The surface we are looking at belongs to an HTH iclR-type domain-containing protein from Alphaproteobacteria. Our binder, a nanobody of 121 residues, covered one face of the target's last helix and reached across two neighbouring loops, a patch where charged and hydrophobic side chains lie close together.

Here is the target: MRDILRSVLLSTARSGRTLTYAELAKQLALQPPHTIHRAGLLLEDLMRDQEAKAEPQLASFVVSRARAGLPTPGFFMLMRELGLYDGPDMGTEARELVEDERARCAQWI

And here is the starting nanobody: QLQLVESGGGLVQAGGSMRLSCAASGTISNIDVGWHRQAPGKQRELVARISSGRTDYDDSVKGRFTISRDNTKNTVYLQMNSLKVEDTAVYYCAAAFGRRRNVKVSTYTYWGQGTQVTVSS

A model of the two together, with the target as the first chain:
């Protein structure tokens, strides 16, 4: 599952597009119940793996429409836990973090 | 994959200046690139880094060293002025694509082979 998740997000990053959590769950072919929540848990697992490998965060390409194209607060909470960010989960600083992380991914892939 | 090659090292008298170059085999804009040094018998230490328009320096080199980047040449430079004997070390260029708030030597994944800088009195 981690390999499939990584592949989906690499393809997304190369296209310059984003995915919602619901679209990600669908692309992972997650079976009910709680597919969006389970996609989030898989993303958190990938985030920890990428931090351990000093890789940029592919999860930055997964967004919530309710948050004007930002990742959920859970993304920012984990970024803070991992020591990668110390700011808020919305506003200019949050958007700059996400945009910088996506740019790092684009240079990395 | 990404390859880094340092150049510009050599012998210089104390008080002198020297510029080190780190040539990369690919695009390095918007990533973390750092110059590190290792003196004999000491641990490798970060000297200066550049990422996303930000620069950071070890206190021992502030005001004397300047890191810069030329994205058209995929090259990062370290301008070293007012050199001291204690600046004598092998200098390494390193890069990381992953974000780090507090960059440590262990967070860099791509390393050059190093260039010797010797400062004589």
């Amino acid at each position: 599952m981690r390999d499939i998740l990584r592949s989906v997000l690499l393809s997304t990053a190369r296209s310059g597009r984003t995915l919602t959590y619901a679209e990600l769950a669908k692309q992972l072919a997650l079976q009910p119940p709680h597919t969006i929540h389970r996609a989030g848990l898989l993303l958190e697992d990938l985030m920890r793996d990428q931090e351990a490998k000093a890789e940029p965060q592919l999860a930055s390409f997964v967004v919530s429409r309710a948050r004007a194209g930002l990742p959920t607060p859970g993304f920012f909470m984990l970024m803070r836990e991992l020591g990668l960010y110390d700011g808020p989960d919305m506003g200019t600083e949050a958007r700059e973090l996400v945009e910088d992380e996506r740019a790092r991914c684009a240079q990395w892939i | 994959q990404l390859q880094l090659v340092e150049s510009g090292g050599g012998l210089v008298q104390a008080g002198g200046s020297m510029r080190l170059s780190c040539a990369a085999s690919g695009t390095i804009s918007n990533i973390d690139v750092g110059w590190h040094r290792q003196a004999p018998g000491k641990q490798r230490e970060l000297v200066a880094r550049i990422s996303s328009g930000r620069t950071d320096y070890d206190d021992s080199v502030k005001g004397r060293f300047t890191i810069s980047r030329d994205n058209t040449k995929n090259t990062v430079y370290l301008q070293m002025n007012s050199l001291k004997v204690e600046d004598t070390a092998v200098y390494y260029c390193a890069a990381a694509f992953g974000r780090r708030r507090n960059v440590k030597v262990s967070t860099y994944t791509y390393w050059g082979q190093g260039t010797q800088v010797t400062v004589s009195s």

Nothing was measured in a lab: every structure and every outcome came from computational prediction. Residues are numbered sequentially along each chain, without an antibody numbering scheme.

At the start, CDR3 made most of the contacts. Its F97 rested against target P56, Q107 and W108, G98 paired backbones with target A54, and R99, R100 and R101 spread over the adjoining surface. In CDR1, S29 and N30 met target Q107, and in CDR2, S52 hydrogen-bonded to target D100. Each design was made from the running best and compared with it.

## Design 1: S51L, R99L and K104T

Predicted affinity for this triple variant went up. In CDR3, R99 had formed salt bridges with target D100 and E101, but sat near the positive charge of target R104. Leucine gave up those bridges, kept contact with target L84 and packed against R104, so relief of repulsion may have helped. Neither L51 in CDR2 nor T104 in CDR3 made steady contact, though no single mutation can take the credit. All three were carried forward.

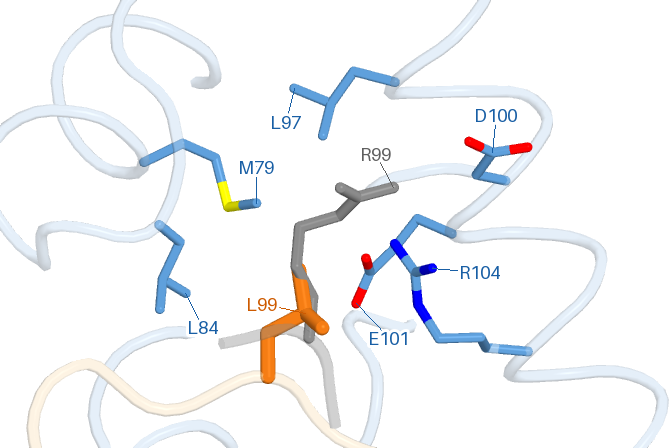
R99L is shown near target L84, D100, E101 and R104, with the old side chain gray, the new one orange and target residues blue. Here and below, any dashes link polar atoms that lie close in one sampled model; the discussion ignores those that don't recur across predictions.

## Design 2: T27L and G98Y

With T27L and G98Y, the computed strength of binding shrank sharply, and the nanobody could not be placed reliably. Both original residues had bonded through their backbones, T27 in CDR1 to target Q107 and G98 to target A54. Tyrosine may have crowded that close approach, but the two mutations were not separated.

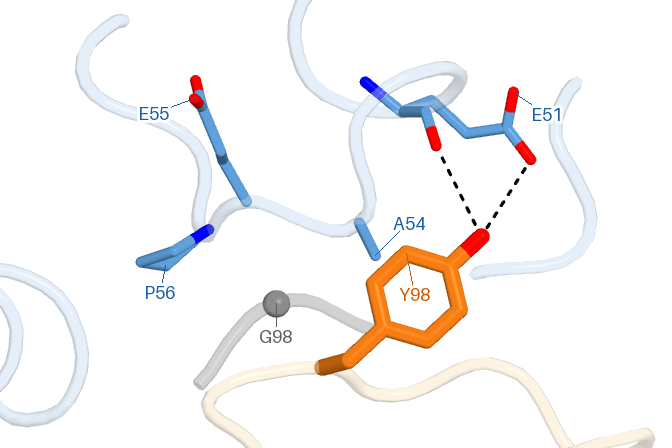
G98Y is shown beside target E51, A54, E55 and P56.

## Design 3: L99P, R100L and R101V

Together, L99P, R100L and R101V were predicted to impair binding severely. This stretch of CDR3 had touched target L84 and R104 through L99, formed a salt bridge to target E51 through R100, and met target E51 and E81 to G83 through R101. No dependable complex emerged afterwards. Losing both arginines while constraining the backbone with proline plausibly disrupted the loop's fit.

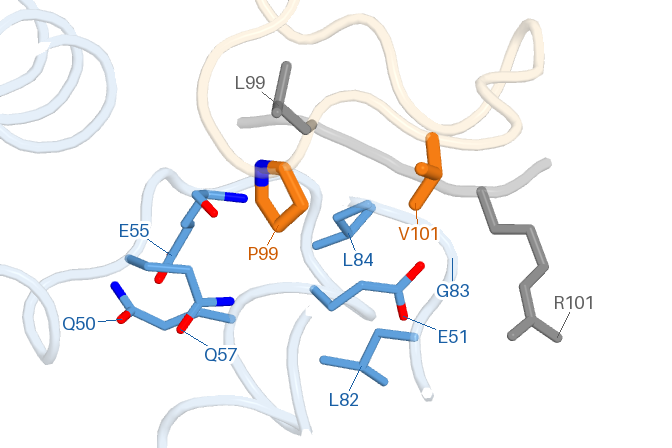
L99P and R101V are laid onto the earlier design's pose, near target E51, L82, G83 and L84.

## Design 4: I31T

Relative to the running best, I31T made the modelled interaction far weaker. I31, in CDR1, had leaned on target R104, whose long side chain offers a hydrocarbon surface as well as a charge. With threonine, the binding arrangement became uncertain, perhaps because a smaller, more polar residue covered that surface poorly.

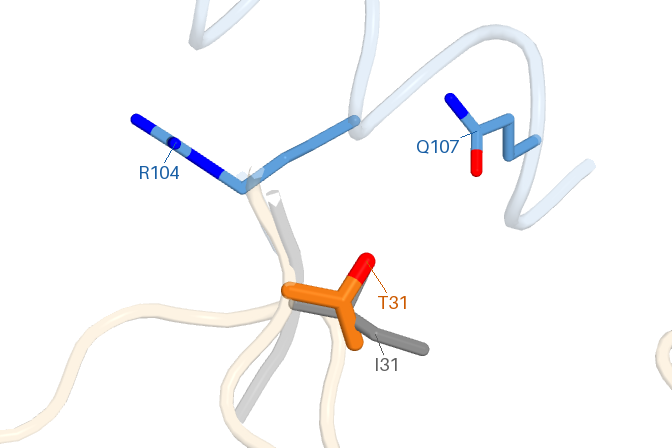
I31T is shown with target R104 and Q107.

## Design 5: R100Y

One would expect the R100Y variant to bind more weakly than the running best. Arginine had engaged target E51 through both a salt bridge and a hydrogen bond to its backbone, while lying against target A54. Tyrosine kept only the A54 contact, suggesting that packing could not replace the polar interactions.

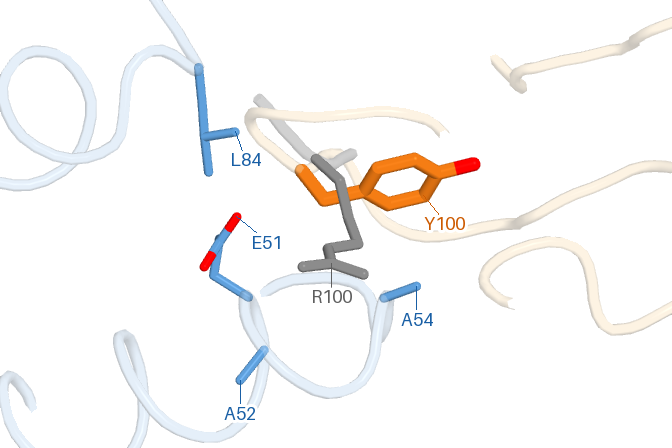
R100Y is shown among target E51, A52, A54 and L84.

## Design 6: G98M

G98M appeared inconsequential for predicted binding. In place of glycine's backbone bond to target A54, methionine packed against target E51, A54 and L84. Its neighbours adjusted: binder L99 lost target L84, while binder R100 lost target A54 and moved its hydrogen bond from the backbone of target E51 to that of L82. Gains and losses may have cancelled, and the running best kept glycine.

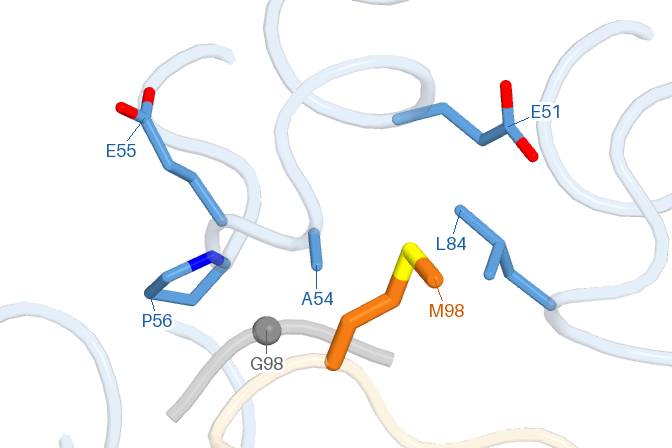
G98M is shown with target E51, A54, P56 and L84.

## Design 7: N30D and R101T

Predicted affinity for the N30D and R101T variant fell steeply, leaving no trustworthy complex to inspect. Binder N30 had hydrogen-bonded to target R104 and Q107, and binder R101 had reached target E51 and E81 to G83. Adding an acid and removing a base may have suited this largely acidic patch badly, though either mutation could have been responsible.

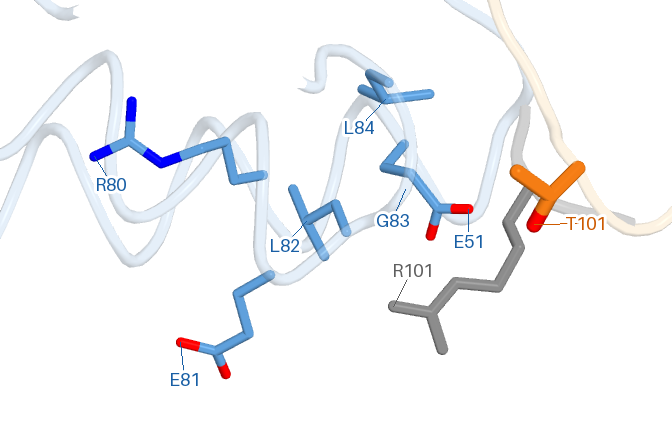
R101T is shown near target E51, E81, L82 and G83.

## Design 8: I31Y

For I31Y, the modelled strength of binding dropped a long way. Isoleucine's contact with target R104 gave way to an unresolved interface. Since both the smaller threonine and the larger tyrosine fared badly, we can infer that this position preferred isoleucine's particular shape and nonpolar character.

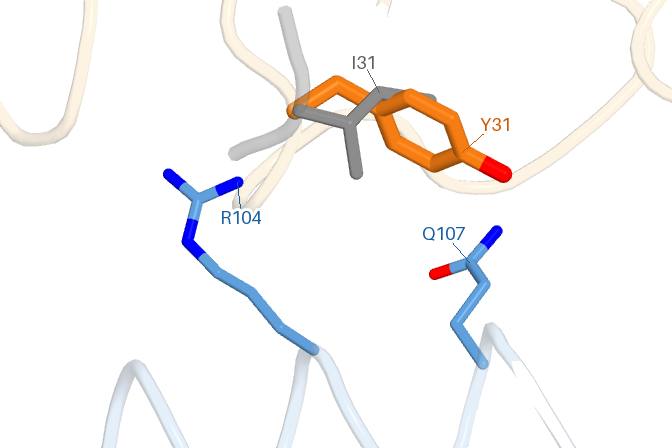
I31Y is shown beside target R104 and Q107.

## Design 9: R100H and R101L

R100H with R101L probably impaired binding, judging by the prediction. Histidine hydrogen-bonded to target E51 and touched target L84, but lacked arginine's salt bridge. Leucine exchanged R101's hydrogen bonds to target E51 and E81 for a backbone pairing with target G83, and lay along G83 to D86. These new contacts apparently did not repay what the arginines had supplied.

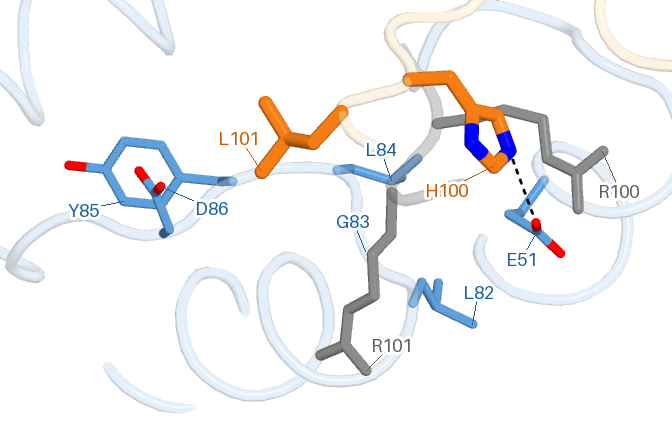
R100H and R101L are shown near target E51 and G83 to D86, with the old binder laid onto the new pose.

## Design 10: S29I, N30Y and L99R

Against the running best, S29I, N30Y and L99R made the computed interaction much weaker, with no credible placement of the nanobody. Beforehand, S29 had no steady partner, N30 bonded to target R104 and Q107, and L99 touched target L84 and R104. Restoring arginine may have revived the repulsion with R104. However, the starting design had accommodated that arginine, so the CDR1 mutations may well have contributed.

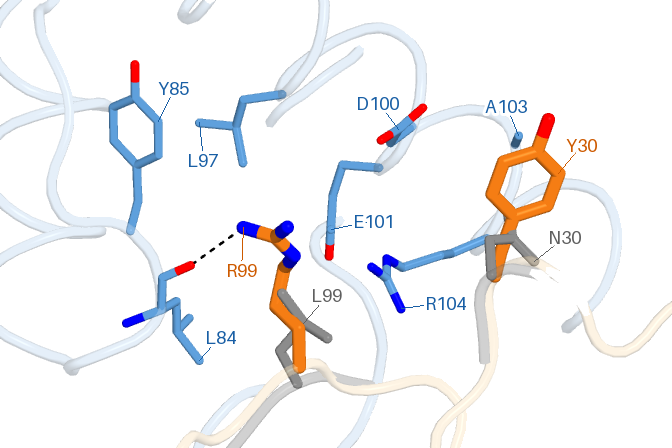
L99R and N30Y are shown with target L84, D100, E101 and R104.

## Design 11: N30P

The N30P variant would be expected to bind more tightly than the running best. Proline surrendered asparagine's hydrogen bond to target Q107, kept the backbone bond to target R104, and nestled against target D100 and R104. Elsewhere, binder I31 gained packing with target Q107 and binder R100 with target E51, while binder R101 lost its backbone bond to E51. Proline's ring may have both added contact surface and steadied CDR1. This became the running best.

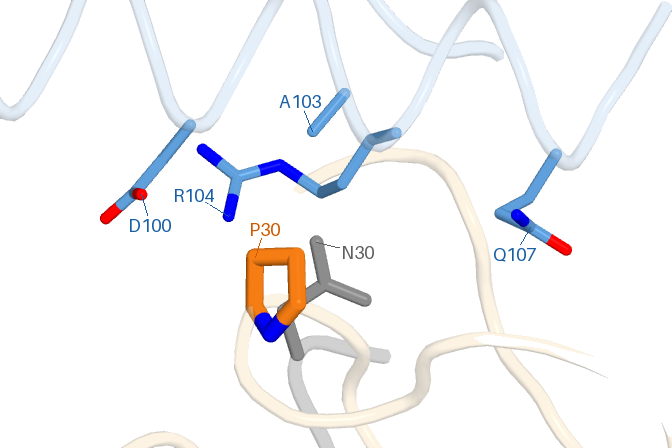
N30P is shown against target D100, A103, R104 and Q107.

## Design 12: R100G

R100G appeared detrimental to modelled binding. Removing the side chain erased its contacts with target E51 and A54, and glycine only grazed target L84. Binder L2, in the framework, picked up contacts with target Q107, evidently without making up the difference. As with tyrosine and histidine, the missing salt bridge is a likely explanation.

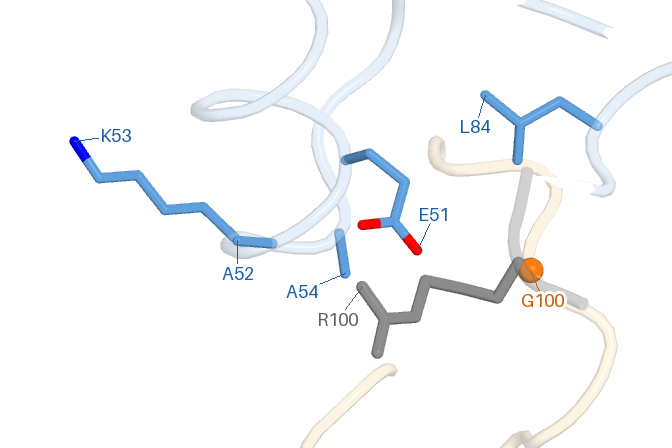
R100G is shown near target E51, A54 and L84.

## Design 13: S52R

Predicted affinity for the S52R variant rose. By this stage, S52 in CDR2 had no steady contact with the target. The longer, positive arginine reached target D100 and formed a salt bridge, a plausible source of the gain, since it paired an acid that binder R99 had once engaged. Binder R101 also regained its backbone bond to target E51, while P30 stopped packing against target R104. S52R was kept.

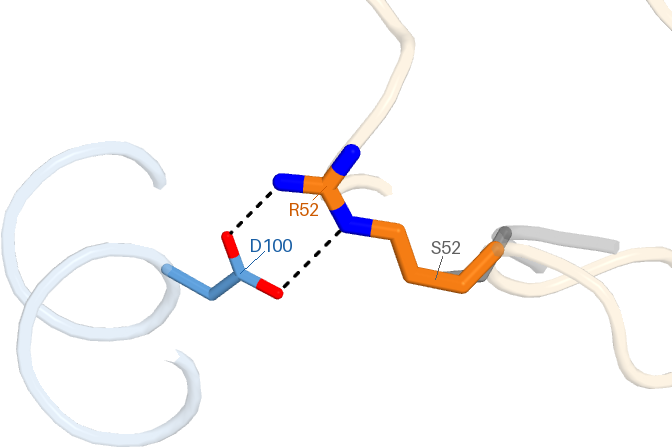
S52R is shown with target D100.

## Design 14: F97I and G98D

With F97I and G98D, the predicted strength of binding shrank drastically, and no convincing complex remained. F97 had lain against target P56, Q107 and W108, next to the backbone bond from G98 to target A54. Isoleucine may have filled the ring's place poorly, and aspartate may have been repelled by target E51 and E55. This design cannot distinguish those explanations.

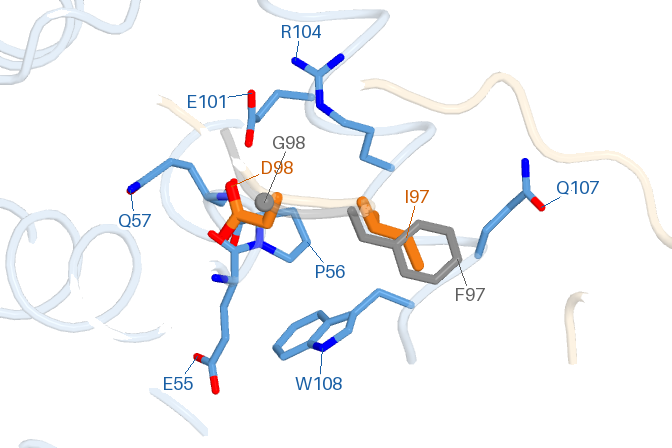
F97I and G98D are laid onto the earlier design's pose, near target E55, P56, Q107 and W108.

## Design 15: L99G

L99G was predicted to impair binding greatly. Leucine had spanned target L84 and R104, linking a loop to the last helix, and without it the nanobody's position was uncertain. Glycine presumably left a gap there and may also have loosened CDR3.

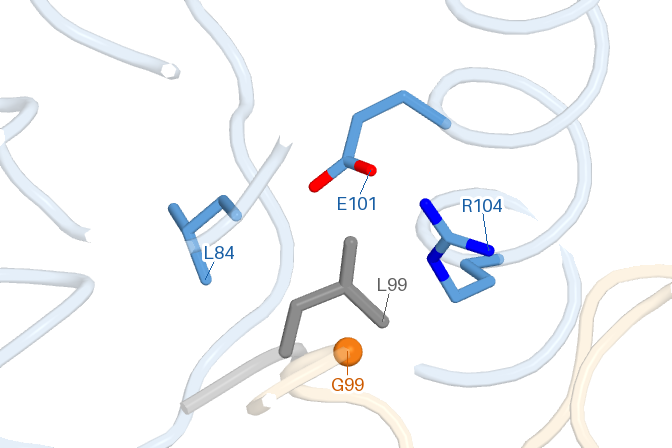
L99G is shown among target L84, E101 and R104.

## Design 16: S29E and T107D

Relative to the running best, S29E and T107D made the predicted interaction stronger. Position 29 in CDR1 had no steady contact before or after, and position 107 in CDR3 merely brushed target A54 in both. Binder L2 gained packing and a backbone pairing with target Q107, while binder T27 lost its bond to that residue. At target E51, binder R100 lost its packing and R101 its backbone bond. These contacts do not clearly explain the gain. Both mutations were carried forward.

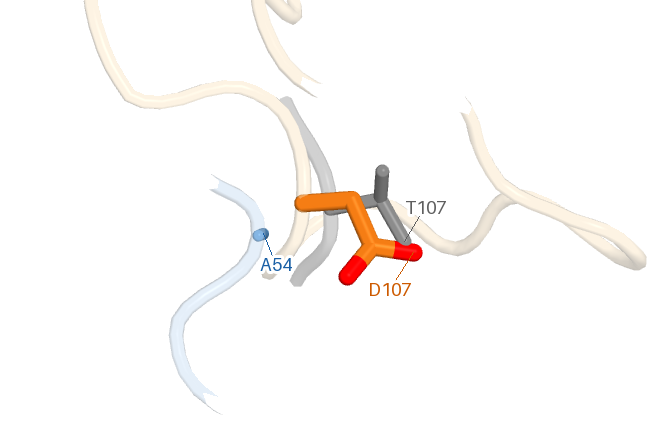
T107D is shown beside target A54.

## Design 17: F97Y

One would expect the F97Y variant to bind far more weakly than the running best. Phenylalanine had fitted against target P56, Q107 and W108, yet one added hydroxyl left the complex without a reliable arrangement. Together with the earlier design containing F97I, this suggests a snug site with little room for a polar group or a different shape.

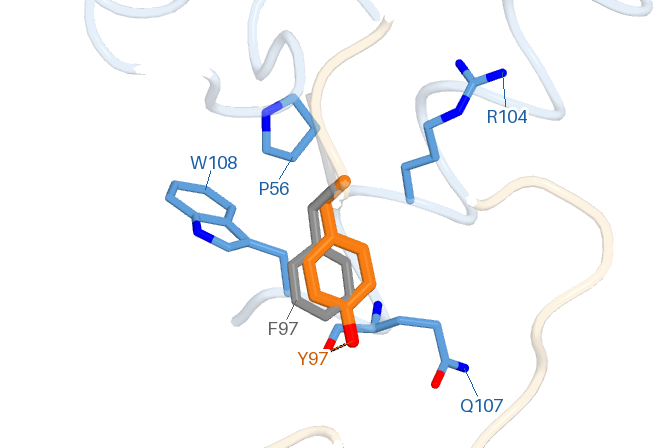
F97Y is shown with target P56, R104, Q107 and W108.

## What this target wants

The best overall was design 16, which carried S29E, N30P, S51L, S52R, R99L, K104T and T107D. It was predicted to bind far better than the starting nanobody, with a confidently modelled interface.

Here is its sequence: QLQLVESGGGLVQAGGSMRLSCAASGTIEPIDVGWHRQAPGKQRELVARILRGRTDYDDSVKGRFTISRDNTKNTVYLQMNSLKVEDTAVYYCAAAFGLRRNVTVSDYTYWGQGTQVTVSS

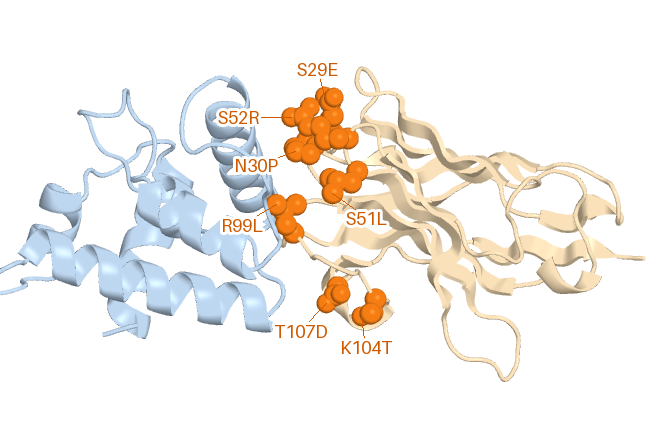
The whole final complex is shown with the target pale blue, the binder pale orange and the side chains that differ from the start as orange spheres.

The predictions favored an interface built around binder positions 97 to 100: phenylalanine against target P56, Q107 and W108, glycine pairing with target A54, leucine across target L84 and R104, and arginine bridging to target E51. Methionine was tolerated at 98, so glycine was not essential.

Around that core, they favored proline at 30 and isoleucine at 31 against the target's last helix, and arginine at 52 to reach target D100, with binder L2 meeting target Q107. Acids at binder positions 29 and 107 helped as a pair, for unclear reasons.

They argued against adding a hydroxyl to F97, stripping the side chain from L99, replacing I31 with threonine or tyrosine, and giving up the charge of R100. Tyrosine or aspartate at 98 and replacements of R101 also appeared in poorer designs, though always alongside other mutations. Overall, the predictions favored closely fitted hydrophobic side chains at the centre, with positive charges beside the target's acids and clear of its R104.